# Reading the interface between a minibinder and ThiS

The starting design is a 93-residue minibinder that lays one strand alongside the end of its target, the sulfur carrier protein ThiS from Fusobacteriaceae. All structures and binding changes described here are computed predictions, and none has been checked by measurement.

Target sequence: MNIILNGEKYEISKDNITVEELLNELSVKWNIDLSGAVVLVNDEIVKKNNWKTEKIAEDYHLEVLSFVSGG

Starting design: SPNTRIIMQFGGDKPKEQPYRAVEVIRRLLLKLFGLPLDSPDLRVTYDPKTEVITIVVRLKSGKIDTLRAKVTDEGAEVLNRDSELFRFLFLN

Modelled complex:
Amino acid sequence: MNIILNGEKYEISKDNITVEELLNELSVKWNIDLSGAVVLVNDEIVKKNNWKTEKIAEDYHLEVLSFVSGG
Amino acid sequence: SPNTRIIMQFGGDKPKEQPYRAVEVIRRLLLKLFGLPLDSPDLRVTYDPKTEVITIVVRLKSGKIDTLRAKVTDEGAEVLNRDSELFRFLFLN
């Protein structure tokens, strides 16, 4: 399944995936903690408590911004 | 901790390689987050290639103008002013 992620085409490893599942995949791939990310799906903010239920489909547009800290 | 670095990250890509893409991502996200039209004068996101700083200027719902600055690095965009109301809204929500 293909989406537009941060302005570029991105192939998701499987179909019928939630925002939470996508963020878990991206967190592994990028080696980044995305638990505090700000997420848009098709120009709508998806708050963290809705990540488990918000479904992603072919050609969806996602924006993902995260903040990471280090001392 | 005042010595903690806070870095904005934009997927797997590093802003140092594509700073104008980082600007575009930030602008799209913030316009939607604040319910602003695409050509809104209340949000400006710019990149200065000489200093390598991304500057975000936004008119908040309170009417105040807030500025968030982030230095582009190999790791992402490091937040320079953590007392920004915009930063606290994004980071603490």

The binder's first strand makes backbone hydrogen bonds from Arg5, Ile7 and Gln9 to the target's Gly70, Val68 and Ser66, respectively. Target Leu65 is met by binder Met8, Phe10 and Leu29, and target Phe67 by a group that includes Ile6, Met8 and the binder's second helix. From the first helix, Arg21 and Arg28 form salt bridges with target Glu8 and Glu63.

Each round makes one edit to the running best, which at first is the starting design.

Round 1. With D13L, the binder is predicted to bind the target far more readily. Asp13, in a binder loop, holds a negative charge close to the target's Glu8. Leucine is neutral and rests against target Asn6, so the gain plausibly comes from trading repulsion for packing. Nearby, binder Gly11 and Gln18 gain hydrogen bonds to target Asn6 and Glu8, while Arg21 loses its bond to the Asn6 backbone. The edit is carried forward.

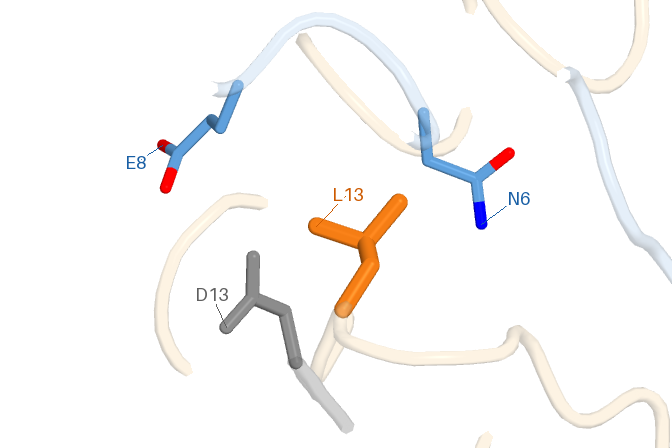
D13L beside target Asn6 and Glu8, with the old side chain in gray, the new one in orange and target residues in blue. In every panel, a dashed line is a polar contact in that particular model; the discussion ignores those that don't recur across predictions.

Round 2. The V25Y variant, set against the running best, is a weaker binder in the prediction. Val25, on the binder's first helix, touches target Asn6. Tyrosine keeps that contact and adds hydrogen bonds to Asn6 and the backbone of target Val64. However, the contacts just gained by binder Gly11, Leu13 and Gln18 disappear, suggesting that the large ring fits at its neighbors' expense.

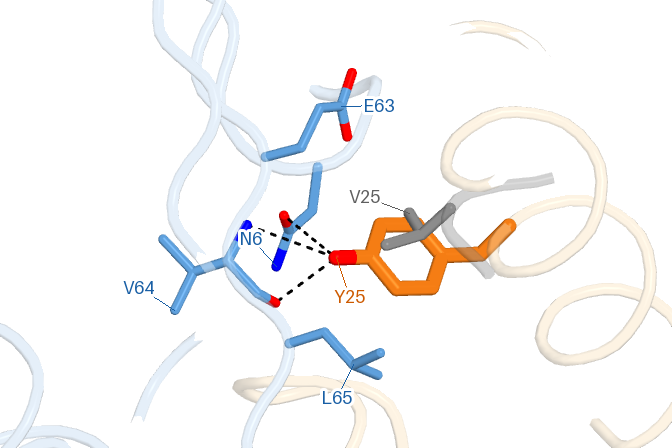
V25Y with target Asn6, Glu63, Val64 and Leu65.

Round 3. Predicted affinity after F10I stands far below that of the running best. Phe10, just past the binder's first strand, lies against target Leu65. Isoleucine meets target Asn6 instead, and binder Leu13 and Arg21 lose their packing there. The shorter, branched side chain seems unable to cover the same hydrophobic surface.

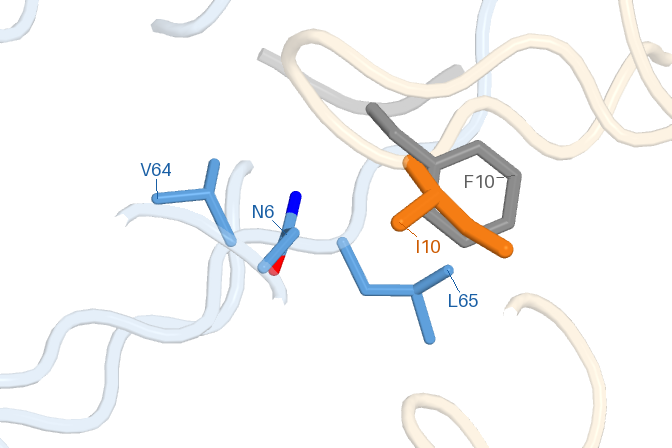
F10I with target Asn6, Val64 and Leu65.

Round 4. Carrying M8V, the binder is expected to bind less readily. At this first-strand position, valine reaches target Leu65 and Phe67 just as methionine does, and the only loss is between binder Leu29 and target Glu63. The contacts explain little, though the longer methionine may fill the space better.

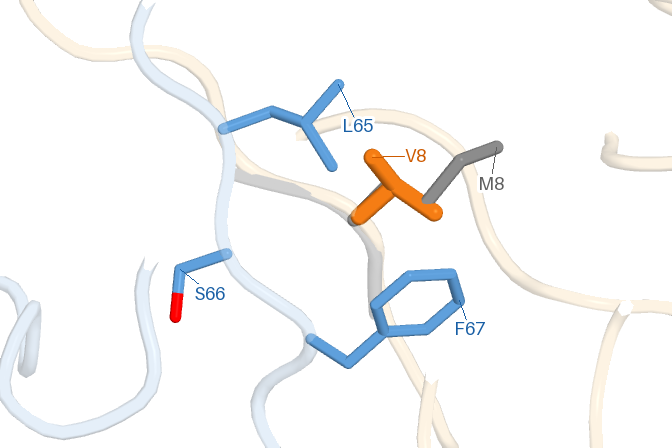
M8V with target Leu65, Ser66 and Phe67.

Round 5. The R21S variant is modelled as a weaker binder than the running best. Arg21 extends from the binder's first helix to lie against Asn6 and Gly7 in a target loop. Serine makes no lasting contact with the target, probably because it is too short to cross the gap.

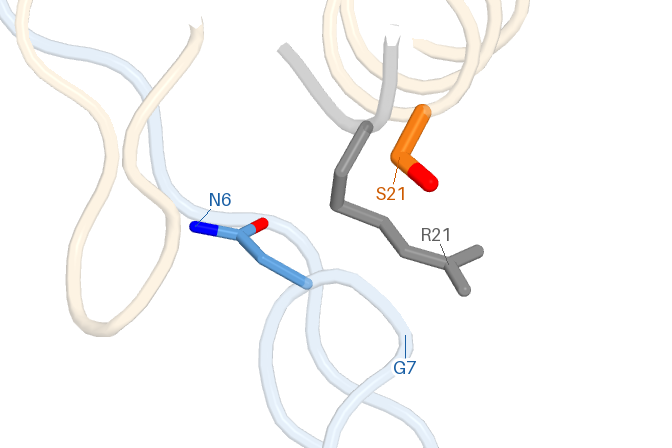
R21S with target Asn6 and Gly7.

Round 6. Computed affinity after L29P falls far below that of the running best. Leu29, on the binder's first helix, nestles among target Val38, Leu40, Glu63 and Leu65, and proline retains only Leu40. Proline also lacks the backbone NH that a helix uses for hydrogen bonding. A distorted helix could explain why binder Leu33 loses target Val38 as well.

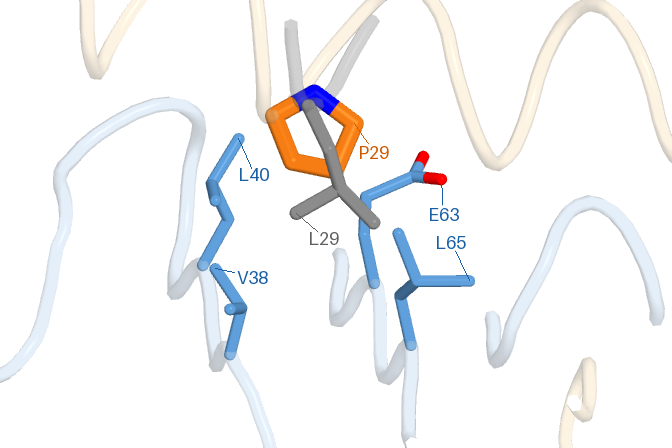
L29P with target Val38, Leu40, Glu63 and Leu65.

Round 7. With K32I, the binder is predicted to bind less readily. Lys32, further along that helix, leans on target Leu40 and Ile45, hydrogen bonds to the Asp43 backbone and forms a salt bridge with Glu44. Isoleucine preserves the packing but neither polar interaction. This acidic target loop appears to suit a long side chain with a positive tip.

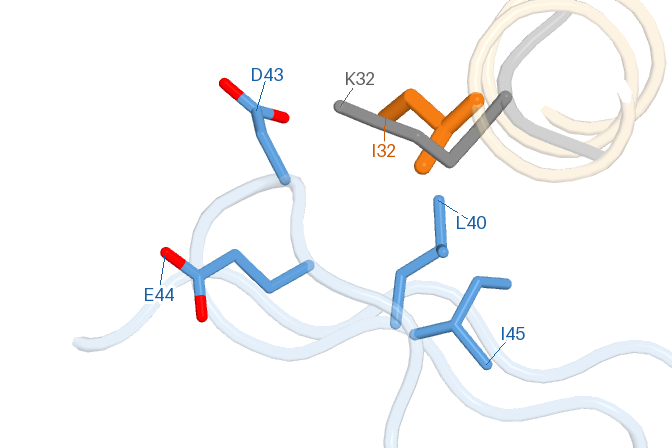
K32I with target Leu40, Asp43, Glu44 and Ile45.

Round 8. The R21Q variant comes out as a weaker predicted binder than the running best. Glutamine hydrogen bonds to the backbone of target Asn6, but gives up arginine's packing against Asn6 and Gly7. Serine and glutamine both lose that packing, along with a positive charge near target Glu8, and either loss could matter.

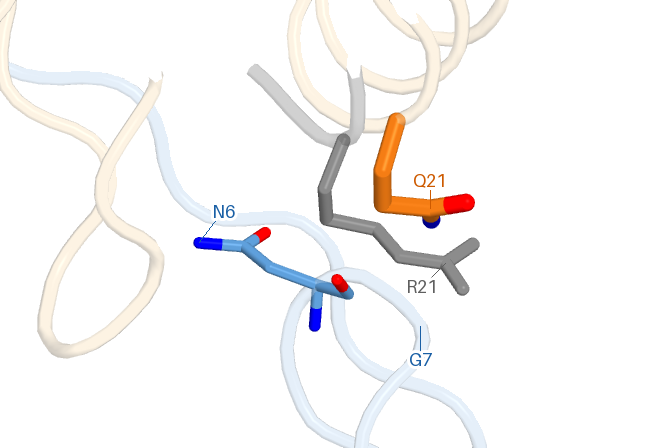
R21Q with target Asn6 and Gly7.

Round 9. Affinity after R28W is expected to stand below that of the running best. Arg28, on the binder's first helix, forms salt bridges with target Asp43 and Glu63. Tryptophan touches both and hydrogen bonds to Asp43, but a neutral ring is probably a poor substitute for a charge between two acids. Binder Lys32 also loses its bond to the Asp43 backbone and its contact with target Ile45.

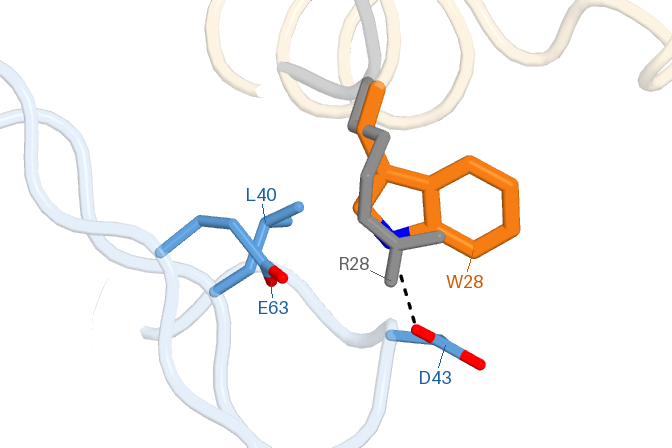
R28W with target Leu40, Asp43 and Glu63.

Round 10. Given F10M, the modelled binder takes hold of the target less readily. Methionine keeps the loop's contact with target Leu65 and adds a backbone hydrogen bond to target Asn6, while binder Arg21 stops packing against Asn6. The penalty is smaller than with isoleucine, suggesting that reaching Leu65 matters and that phenylalanine's broad ring does it best of the three.

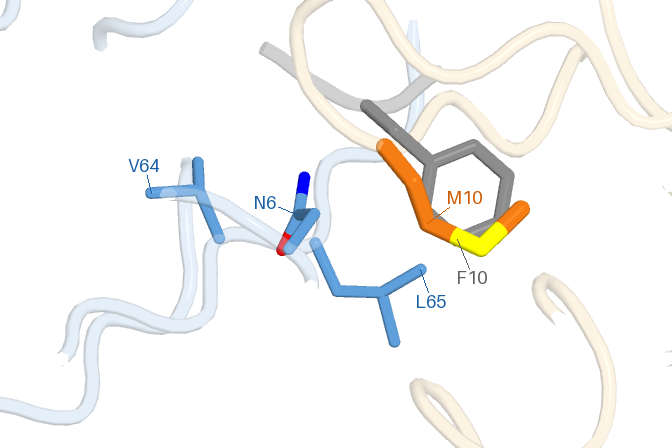
F10M with target Asn6, Val64 and Leu65.

Round 11. The L33K variant, set against the running best, is predicted to be a weaker binder. Leu33, on the binder's first helix, covers target Val38 and Ile45, whereas lysine touches only Ile45. The likely cost is thinner packing, together with a charge next to hydrophobic side chains.

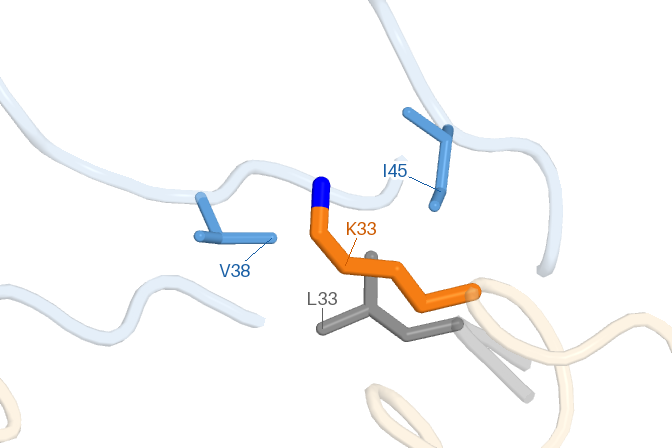
L33K with target Val38 and Ile45.

Round 12. Predicted affinity after G11P stands far above that of the running best. Gly11, in the binder loop, offers only a backbone hydrogen bond to target Asn6. Proline keeps it and settles its ring among target Leu26, Trp30, Ile32, Leu34 and Val64. Filling this hydrophobic patch probably drives the gain, and proline may also stiffen the loop in a useful shape. G11P joins D13L in the running best.

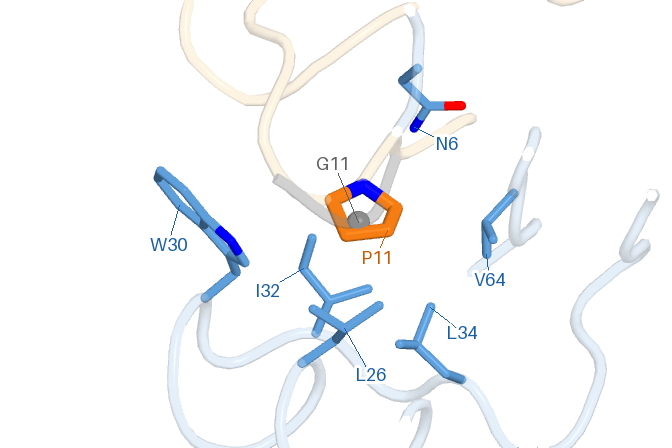
G11P with target Asn6, Leu26, Trp30, Ile32, Leu34 and Val64.

Round 13. With M8T, the binder is expected to bind far less readily. Threonine holds on to target Leu65 but loses Phe67, and the strand pairing slips by two residues. Target Gly70, Val68 and Ser66 now pair with binder Asn3, Arg5 and Ile7. This suggests that methionine's long nonpolar side chain helps keep the strand in register.

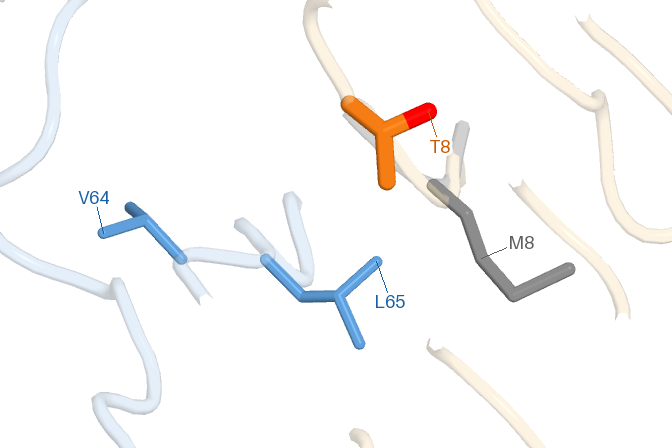
M8T with target Val64 and Leu65, the old binder laid onto the new pose.

Round 14. The V25H variant is computed to be a far weaker binder than the running best. Histidine touches target Asn6 and Glu63, as valine does at this stage. The losses lie elsewhere: binder Pro11 parts from target Ile32, and binder Lys32 loses target Ile45 and its bond to the Asp43 backbone. As with tyrosine, a ring here seems to disturb the surrounding fit.

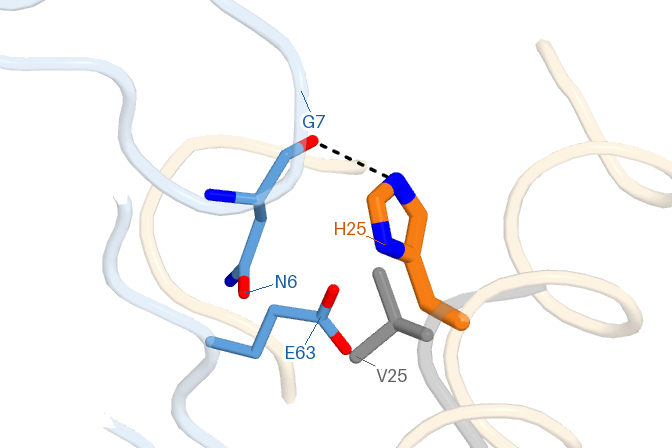
V25H with target Asn6, Gly7 and Glu63.

Round 15. Modelled affinity after I26Y lies far below that of the running best. Ile26, on the binder's first helix, only grazes target Leu65. Tyrosine makes fuller contact, but binder Met8 loses Leu65, while Pro11 and Val25 lose target Ile32 and Glu63, respectively. The extra bulk probably crowds an area that is already well filled.

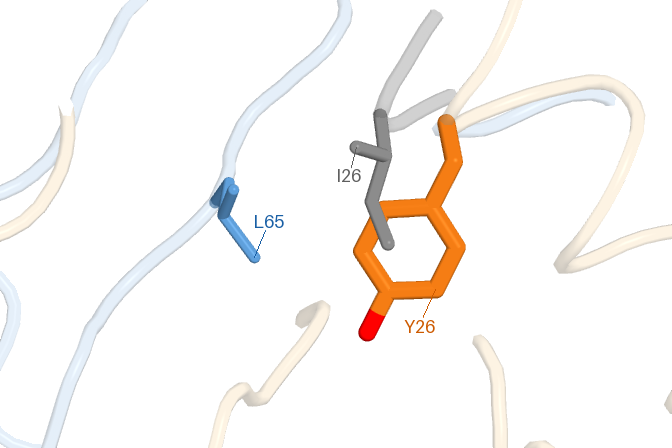
I26Y with target Leu65.

Round 16. Carrying P11H, the binder is predicted to bind far less readily. Proline anchors the binder loop in the hydrophobic patch around target Leu26 and Val64. The histidine variant cannot be placed reliably on the target, so its contacts are unknown. A larger, more polar ring may suit neither the patch nor the loop's shape.

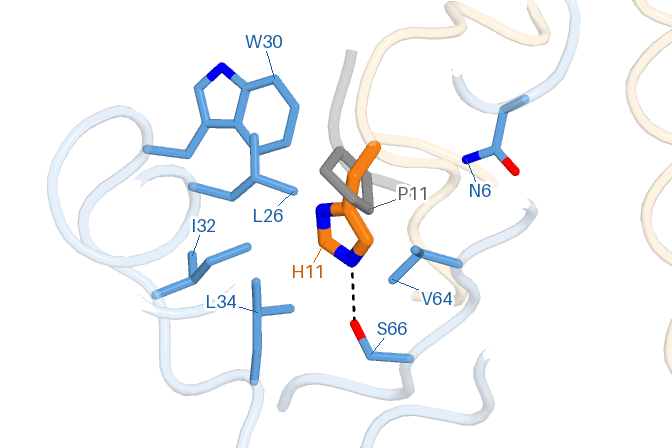
P11H with target Asn6, Leu26, Trp30, Ile32, Leu34, Val64 and Ser66.

Round 17. The I6Y variant, set against the running best, is a stronger binder in the prediction. Ile6, on the binder's first strand, touches target Phe67 and Ser69, and tyrosine keeps only Ser69. Binder Arg21 gains a hydrogen bond to the target's Gly7 backbone, and Lys32 a salt bridge with target Glu44. Other contacts go, including binder Pro11 with target Trp30 and binder Arg28 with target Glu63. This mixed exchange does not clearly explain the gain. The edit is carried forward.

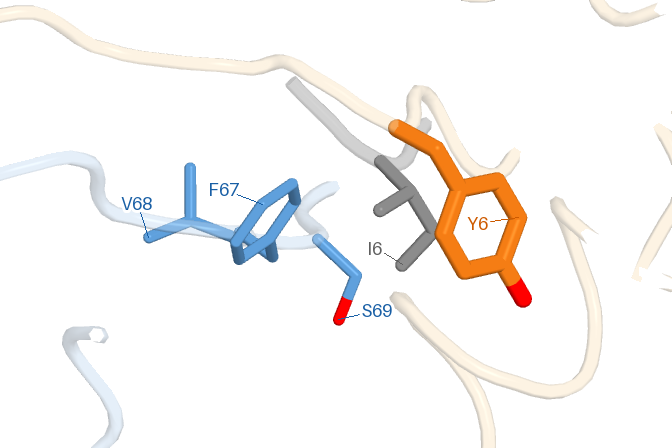
I6Y with target Phe67, Val68 and Ser69.

Round 18. Expected affinity after M8N stands far below that of the running best. Binder Met8 spans target Leu65 and Phe67, while the asparagine variant yields no trustworthy arrangement of the complex. Taken with valine and threonine, this suggests that shortening the side chain hurts, and that making it polar as well hurts more.

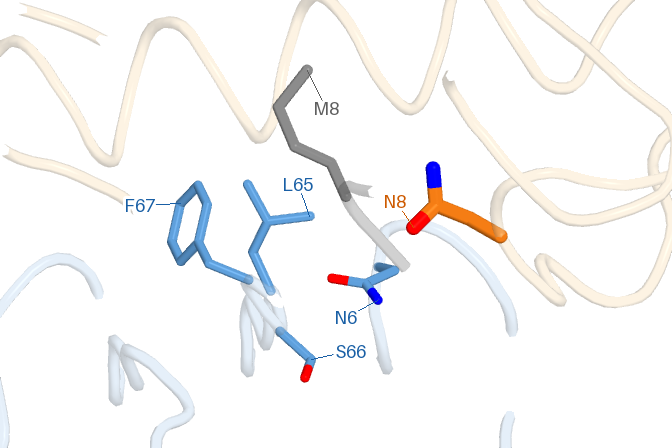
M8N with target Asn6, Leu65, Ser66 and Phe67, the variant laid onto the earlier design's pose.

The best design of the series combines I6Y, G11P and D13L. It is predicted to bind far better than the start, and its interface is modelled with confidence.

Final design: SPNTRYIMQFPGLKPKEQPYRAVEVIRRLLLKLFGLPLDSPDLRVTYDPKTEVITIVVRLKSGKIDTLRAKVTDEGAEVLNRDSELFRFLFLN

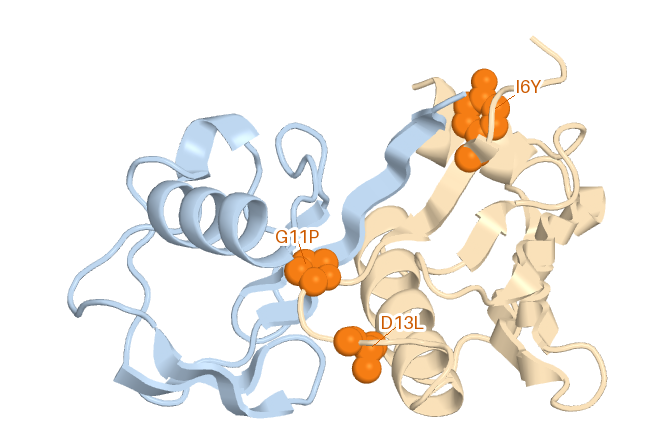
The whole final complex, with the target in pale blue, the binder in pale orange and the side chains that differ from the start as orange spheres.

Against this target, the predictions favor a binder strand that pairs with target Ser66, Val68 and Gly70, backed by well-fitted hydrophobic side chains. On the binder, that means a long nonpolar Met8 across target Leu65 and Phe67, an aromatic Phe10 on Leu65, and leucines at 29 and 33 over the surface around target Val38. In the binder loop, they favor a compact proline at 11 for the patch around target Leu26 and Val64, and a neutral leucine at 13. Tyrosine is preferred to isoleucine at 6, for reasons that remain unclear.

Around that core, the predictions favor long, positive side chains at binder positions 21, 28 and 32, facing the target's Glu8, Asp43 and Glu44. They disfavor an acid at binder position 13, short or polar residues at 8, histidine at 11, proline in the helix at 29 and lysine at 33. They also weigh against bulky rings at 25 and 26, where a side chain can keep or add contacts of its own while its neighbors lose theirs.